Nanobody substitutions against bacterial ribosome hibernation promoting factor

The target was bacterial ribosome hibernation promoting factor: MKVELTSRHYEVPDRVKKYVNDEVSKLEKIHSKIVNCKVILDKSKEGEMAEINLHVSQKDFVISETSDDIIKSIDLAVAKMERQLKRFKGKRYSNARAINSRENL

The starting nanobody, numbered sequentially along its chain like the target, was: ELQLVESGGGLVQAGGSLTVSCAASGREFELYILGWSRQAPGKERELVAVIDKDGKTKYADTVKGRFTISRDNAKNTLYLQMNSLKPEDTAMYYCAARGPFRSSFNYWGQGTQVTVSG

Structure prediction before any mutation:
Amino acid sequence: MKVELTSRHYEVPDRVKKYVNDEVSKLEKIHSKIVNCKVILDKSKEGEMAEINLHVSQKDFVISETSDDIIKSIDLAVAKMERQLKRFKGKRYSNARAINSRENL
Amino acid sequence: ELQLVESGGGLVQAGGSLTVSCAASGREFELYILGWSRQAPGKERELVAVIDKDGKTKYADTVKGRFTISRDNAKNTLYLQMNSLKPEDTAMYYCAARGPFRSSFNYWGQGTQVTVSG
């Protein structure tokens, strides 16, 4: 999978670039047929936006999240993308032990 | 991609102490919330300790006062110091990580076995 990172109105710090690459690369473990992934980061008056465009075989998935923190927007977008990929695959993660609510100590 | 590798497990007698370590490879270790989970044979996985990016800790009641979680961001390493070990602490211990705004851990190590003999 190729990951392309683009920014608008925003010079992306190296730590954010590395974080995006770490979080997005996990998507390949959910679905092996991902062709490419485009990530767009933007800071504007409306907030800090992260958009993930994922091309999977014959279907595109687009998730866009805006918040007051770019790391939060990335976390939310990746989490939603993971859920959409699992539904598209037609398998829920029921065979592995689910992480329950007790992870919040 | 963040990868986690545990080490330091072994056999220890009840009342003894052991430290397990988790080496992280990848980038921006300091941004992650980190934790230790354990799974004994036939039991559900249990989160035993969590440390956030600011060093704030939380513990399961079963290990409070005996276990100490710590992190060294310069070495990309997470630790669990286990004191006053009991046979019921016998388990596979897993290192875990998540983004600061994720609701569940999404990075997991392969585990290190801790066996406490009475």

Nothing here was tested at the bench; the structures and the outcomes are all model predictions.

In round 1, the binder bearing Y32W was predicted to stick to the target about as well as the start, which remained the working design. Tyr32 in CDR1 had rested against target Tyr19 and hydrogen-bonded to target Glu23. Tryptophan touched both residues but lacked that bond. Nearby contacts also changed, including a new salt bridge from binder Arg27 to target Asp14, so gains and losses may have cancelled.

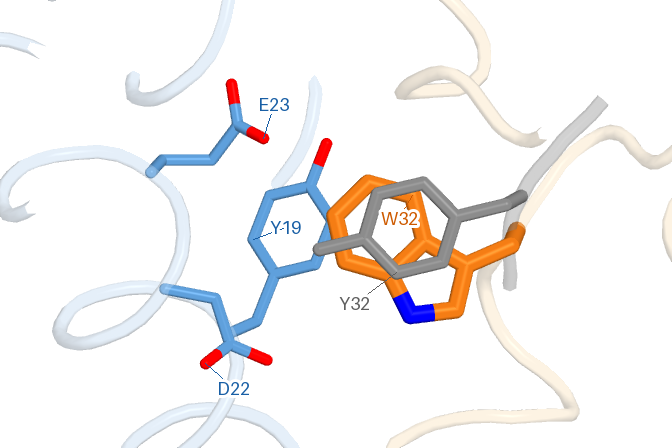
Y32W is shown with the old side chain in gray, the new one in orange, and target Tyr19, Asp22 and Glu23 in blue. The close-ups each come from a single predicted structure, whose polar contacts are dashed; a bond that most other predictions lack is treated as absent in the text.

With R27Q in place for round 2, predicted binding stayed roughly level, and the substitution was not kept. Arg27 in CDR1 had lain against target Lys18, which glutamine only grazed. Elsewhere, binder Glu44 gained a salt bridge to the target's Arg102. Either the Lys18 contact was worth little or the new pairing made up for it.

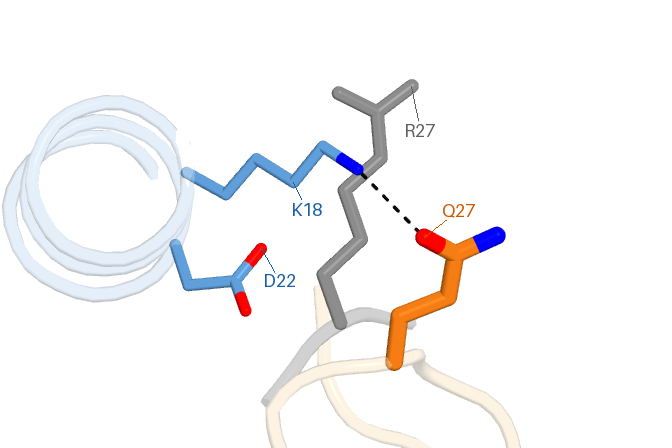
R27Q is shown beside target Lys18 and Asp22.

Introducing G99N in round 3 sharply lowered predicted binding. Gly99 in CDR3 had only brushed target Tyr19 and Asp75, yet with asparagine there the binder could not be placed reliably on the target. Glycine fits tight spaces and allows backbone angles that most residues resist, and either property could have mattered here. Gly99 stayed.

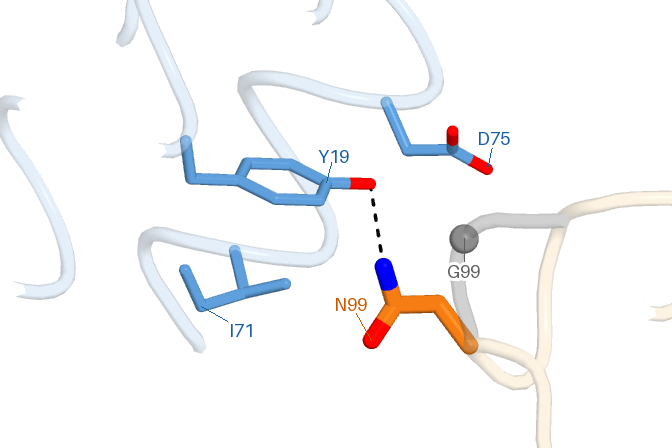
G99N is shown among target Tyr19, Ile71 and Asp75.

The round 4 binder, with F101I, was a far weaker predicted hit than the working design and was dropped. Phe101 in CDR3 had spread its ring across target Asp69, Ile71, Lys72 and Asp75, where a loop runs into a helix, while its backbone hydrogen-bonded to Asp75. The variant had no dependable bound model. Isoleucine is also hydrophobic, which suggested that this patch needed the breadth of a flat ring as well.

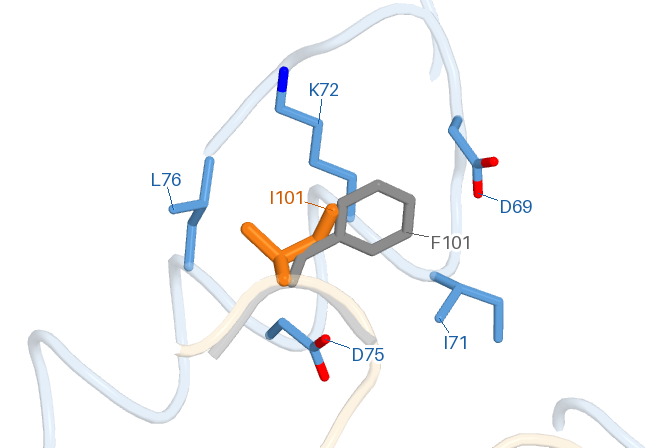
F101I is overlaid on the earlier pose, with target Asp69, Ile71, Lys72, Asp75 and Leu76.

In round 5, the binder bearing V50I was expected to hold the target about as well as the working design. Neither valine nor isoleucine at this CDR2 position made a consistent contact with the target, so the extra carbon probably had little to act on. Valine was retained.

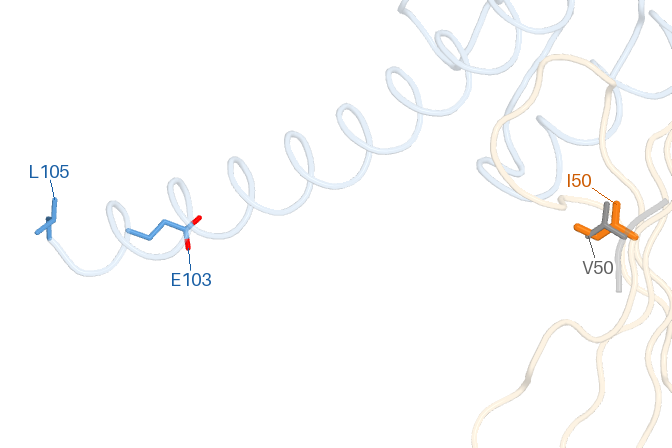
V50I is shown with target Glu103 and Leu105.

With G99R in place for round 6, computed binding fell steeply, and glycine was kept. Its light contacts with target Tyr19 and Asp75 gave way to a complex too uncertain to interpret. Arginine might seem a good partner for the acidic residues nearby, but a lack of room or a strained loop presumably outweighed any attraction.

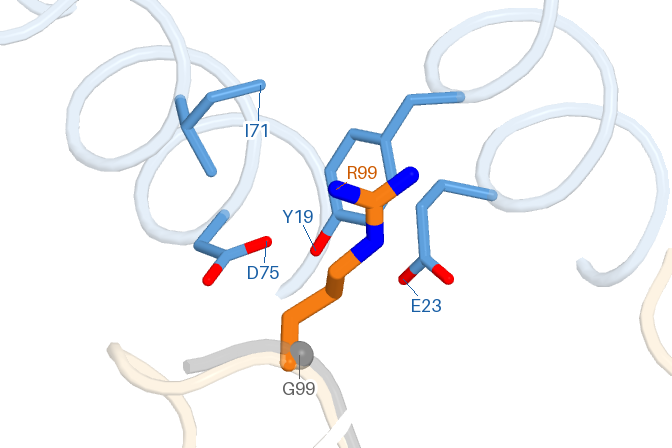
G99R is overlaid on the earlier pose, with target Tyr19, Glu23, Ile71 and Asp75.

Introducing V50W/R102H in round 7 greatly reduced predicted binding, and neither substitution went forward. Binder Val50 had no regular partner, whereas Arg102 in CDR3 had formed salt bridges to target Glu23 and Glu82 and lain along Asp75 and Ala79. No clear binding mode remained. Histidine is shorter and mostly uncharged, making the lost bridges a plausible cause, although the bulky tryptophan could also have contributed.

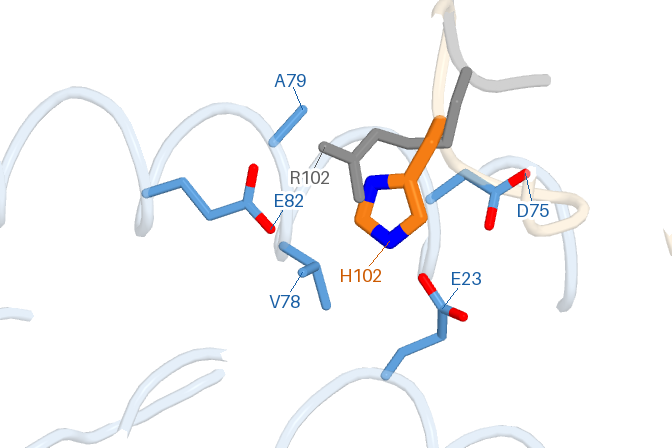
R102H is overlaid on the earlier pose, with target Glu23, Asp75, Val78, Ala79 and Glu82.

The round 8 binder, with R102G/Y107Q, was a much weaker hit by prediction and was set aside. Glycine removed the side chain that had linked target Glu23 and Glu82. Glutamine replaced a CDR3 tyrosine that had leaned on target Glu23 and Lys26 and hydrogen-bonded to Glu23 and the Asp22 backbone. The variant found no convincing position on the target, and the damage could not be divided between the two substitutions.

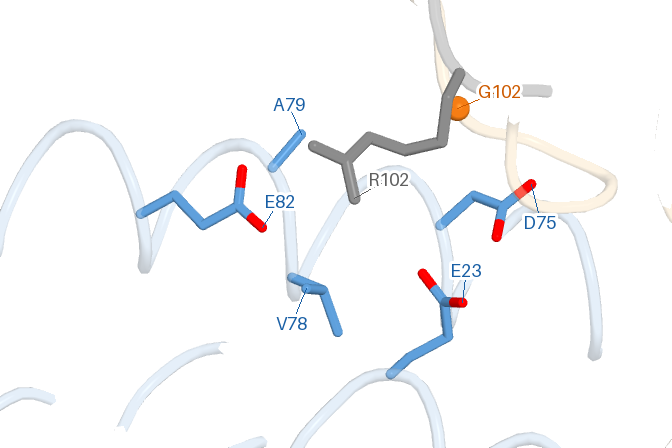
R102G is superimposed on the earlier pose, near target Glu23, Asp75, Val78, Ala79 and Glu82.

In round 9, the binder bearing F101Q was predicted to stick far worse than the working design, so Phe101 stayed. The ring's contacts with target Asp69, Ile71, Lys72 and Asp75 had no reliable counterpart in the variant. Although most of those residues are charged, a flexible polar side chain apparently could not replace an aromatic face lying over their carbon atoms.

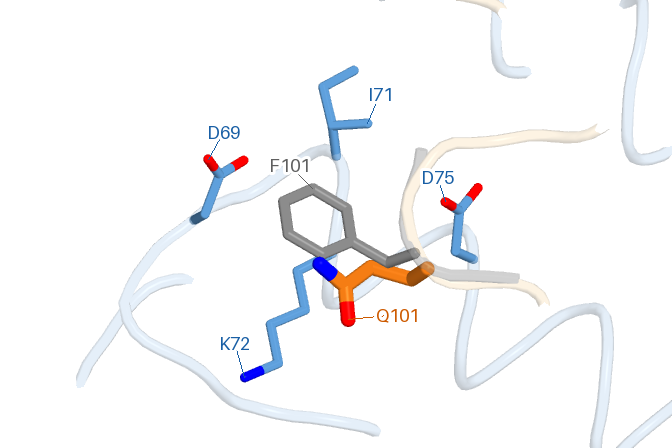
F101Q is overlaid on the earlier pose, with target Asp69, Ile71, Lys72 and Asp75.

With N106E in place for round 10, predicted binding rose, and this variant became the working design. Asn106 in CDR3 had made a backbone hydrogen bond to target Lys26. Glutamate instead lay against that lysine and formed a salt bridge with it, though it also came close to the like charge of target Glu82. Meanwhile, target Asp22 gained a backbone hydrogen bond from binder Leu2, a salt bridge from Arg27, and a hydrogen bond from Tyr32, which let go of target Glu23. In this setting, the new contacts together seemed to outweigh the repulsion.

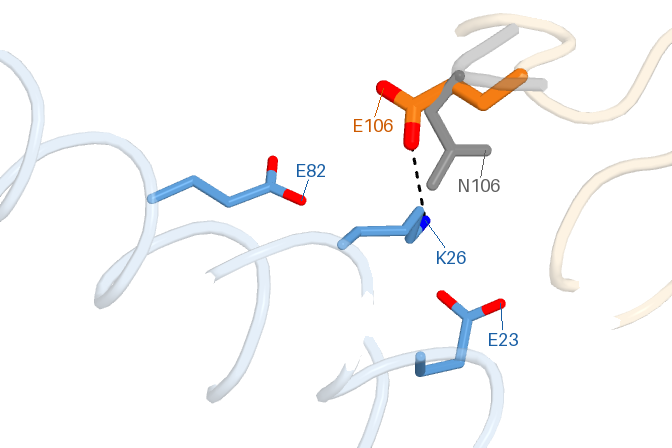
N106E is shown with target Glu23, Lys26 and Glu82.

Introducing Y32N/F101W in round 11 raised predicted binding, and both substitutions joined N106E in the working design. Asn32 lost the tyrosine's hydrogen bond to target Asp22 and scarcely reached Tyr19. Trp101 kept the phenylalanine's contacts with target Asp69, Ile71, Lys72 and Asp75, including the backbone hydrogen bond. The larger ring may have covered that patch better, but the contacts alone did not explain the gain, and neither substitution was tried separately.

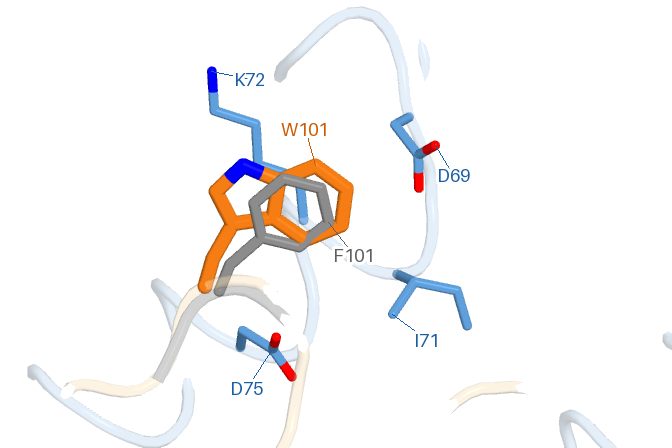
F101W is shown against target Asp69, Ile71, Lys72 and Asp75.

The round 12 binder, with R102L, was a far weaker computed hit than the working design and was discarded. Binder Arg102 had bridged target Glu23 and Glu82 and touched Asp75 and Ala79, at the cost of sitting near the positive Lys26. Leucine offered hydrophobic bulk without charge and yielded no trustworthy complex. This single substitution showed that the arginine mattered in its own right, probably through its reach to both glutamates.

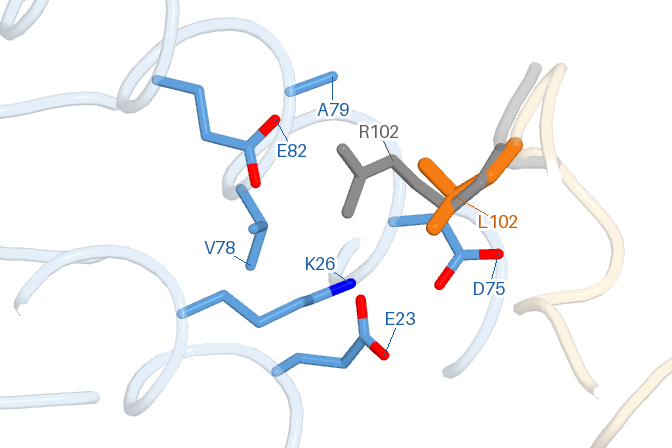
R102L is overlaid on the earlier pose, with target Glu23, Lys26, Asp75, Val78, Ala79 and Glu82.

In round 13, the binder bearing G99I was predicted to hold the target much less well, and the working design was unchanged. Glycine had still been skimming target Tyr19 and Asp75, and isoleucine left the binder's placement unresolved. Polar, charged and hydrophobic replacements had now fared alike, which pointed to space or backbone geometry as the constraint.

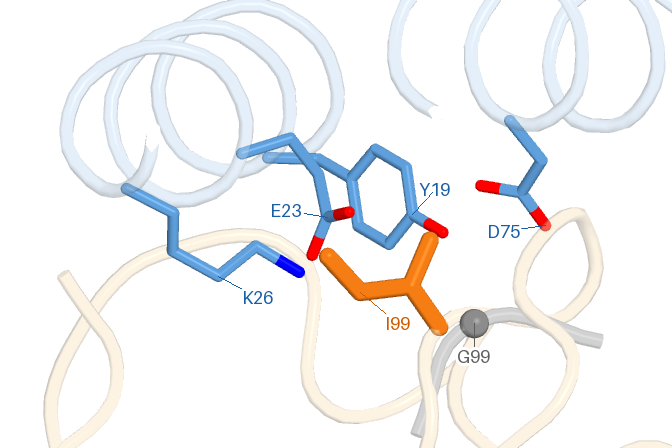
G99I is superimposed on the earlier pose, near target Tyr19, Glu23, Lys26 and Asp75.

With P100V in place for round 14, modelled binding fell heavily, so proline was retained. Pro100 in CDR3 had sat against target Ile71, while the valine variant had no well-defined bound arrangement. Valine could in principle supply a similar hydrophobic contact, so proline's restraint on the backbone was probably what went missing.

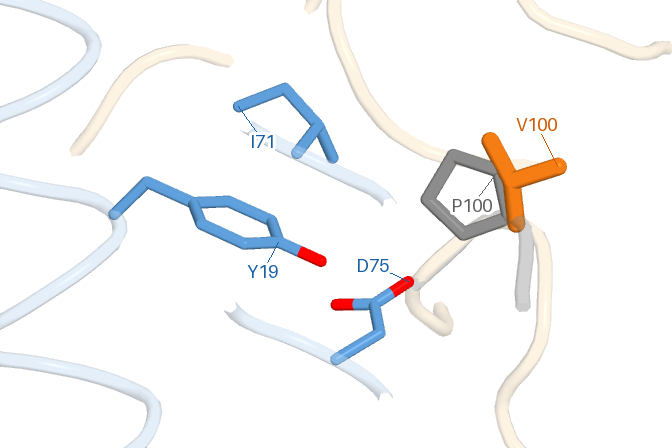
P100V is overlaid on the earlier pose, with target Tyr19, Ile71 and Asp75.

Introducing P100A in round 15 also lowered predicted binding by a wide margin, and it was not kept. The proline's contact with target Ile71 again gave way to an uncertain complex. Because alanine is small, crowding was an unlikely common explanation. Both results fitted the idea that binder Gly99 and Pro100 shaped a turn that presented Trp101 and Arg102 to the target.

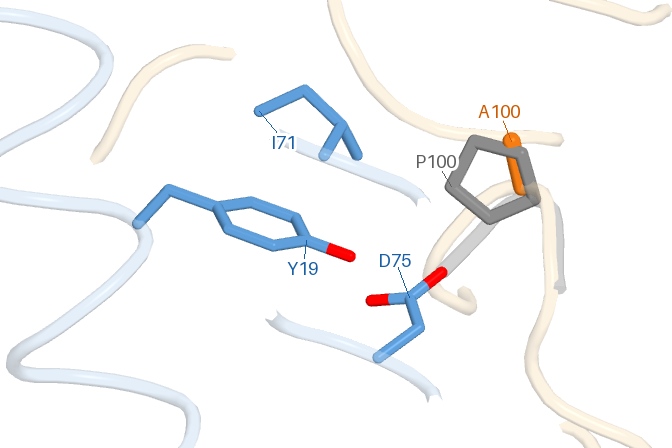
P100A is superimposed on the earlier pose, near target Tyr19, Ile71 and Asp75.

The round 16 binder, with E106N, was a stronger predicted hit and became the working design, restoring the starting residue at this position. Glu106 had paired with target Lys26 but by now lay near both Glu23 and Glu82. Asparagine gave up the salt bridge, stayed against Lys26 with a backbone hydrogen bond to it, and hydrogen-bonded to Glu23. The binder also shifted. Its Glu1 formed a salt bridge with target Lys26, its Lys58 met target Leu105, its Tyr107 settled against Glu23, and its Arg102 was no longer close to Lys26. The contrast with round 10 suggested that the better residue here depended on the rest of the interface: with Y32N/F101W present, a negative charge apparently cost more than it earned.

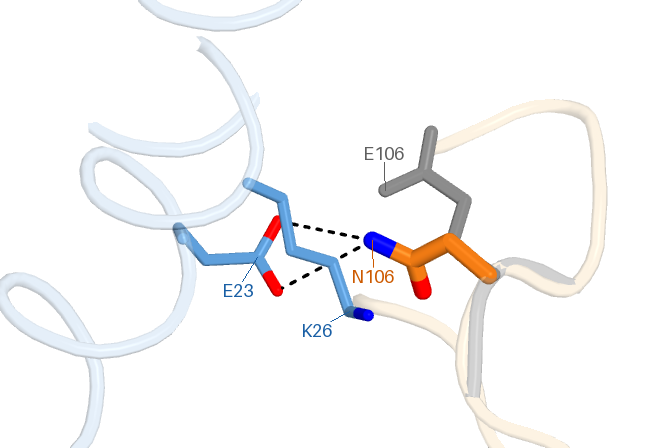
E106N is shown with target Glu23 and Lys26, with the old binder laid onto the new pose.

In round 17, the binder bearing L31V was predicted to stick far worse than the working design, and leucine stayed. Leu31 in CDR1 had nestled against target Arg15 and Tyr19, one helical turn apart. The variant could not be positioned with any certainty. Valine is shorter and branches closer to the backbone, so it may have failed to reach that surface or disturbed the loop.

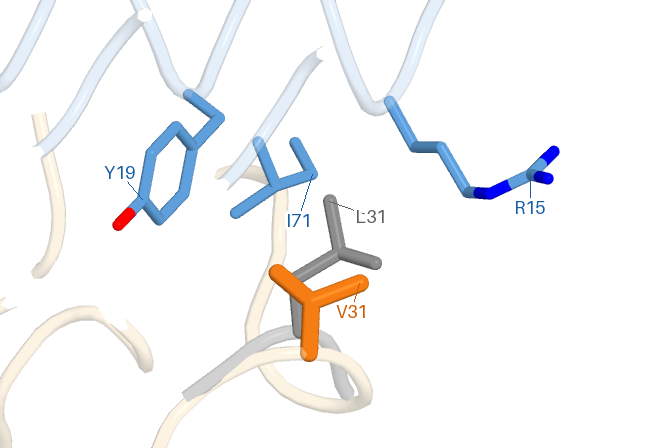
L31V is overlaid on the earlier pose, with target Arg15, Tyr19 and Ile71.

With E30R/G99Y in place for round 18, predicted binding dropped sharply, and the pair was rejected. Glu30 in CDR1 had formed a salt bridge with target Arg15, so arginine there would be expected to turn attraction into repulsion. Tyrosine put a large ring where glycine had lightly met target Tyr19 and Asp75. No credible complex emerged. Given the earlier results at position 99, G99Y could have been enough, leaving the effect of E30R unknown.

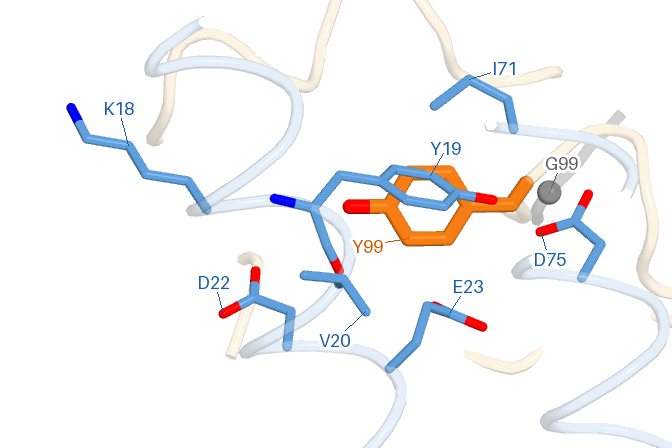
G99Y is overlaid on the earlier pose, among target residues including Tyr19, Asp22, Glu23, Ile71 and Asp75.

The best design overall came from round 16, differed from the start only by Y32N/F101W, and was predicted to bind far better: ELQLVESGGGLVQAGGSLTVSCAASGREFELNILGWSRQAPGKERELVAVIDKDGKTKYADTVKGRFTISRDNAKNTLYLQMNSLKPEDTAMYYCAARGPWRSSFNYWGQGTQVTVSG

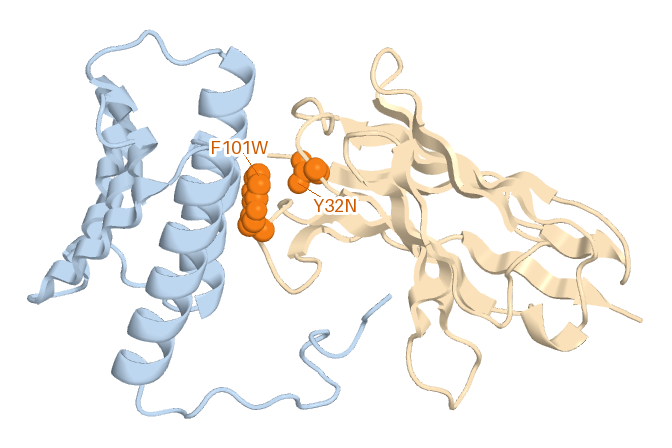
The whole final complex is shown with the target in pale blue, the binder in pale orange, and the Y32N/F101W side chains as orange spheres.

Taken together, the predictions favored a binder whose CDR3 presented an aromatic ring and a long positive side chain to the target's helices. Position 101 needed the ring, tryptophan in the best design, over target Asp69, Ile71, Lys72 and Asp75. Position 102 needed arginine between target Glu23 and Glu82. Binder Gly99 and Pro100 tolerated none of the replacements tried despite their modest contacts, probably because they set the loop's shape. In CDR1, leucine was favored at position 31 against target Arg15 and Tyr19.

Around that core, the best model placed binder Asn106 and Tyr107 against target Glu23 and Lys26, and binder Glu30 against target Arg15, although Tyr107 and Glu30 were never changed alone. Binder positions 27, 32 and 50 each accepted some change. The predictions argued against adding a side chain at 99, replacing Pro100, losing the ring at 101 or the arginine at 102, and shortening Leu31. A negative charge at 106 helped in one background and hurt in another, so a salt bridge to target Lys26 had to be weighed against the glutamates beside it.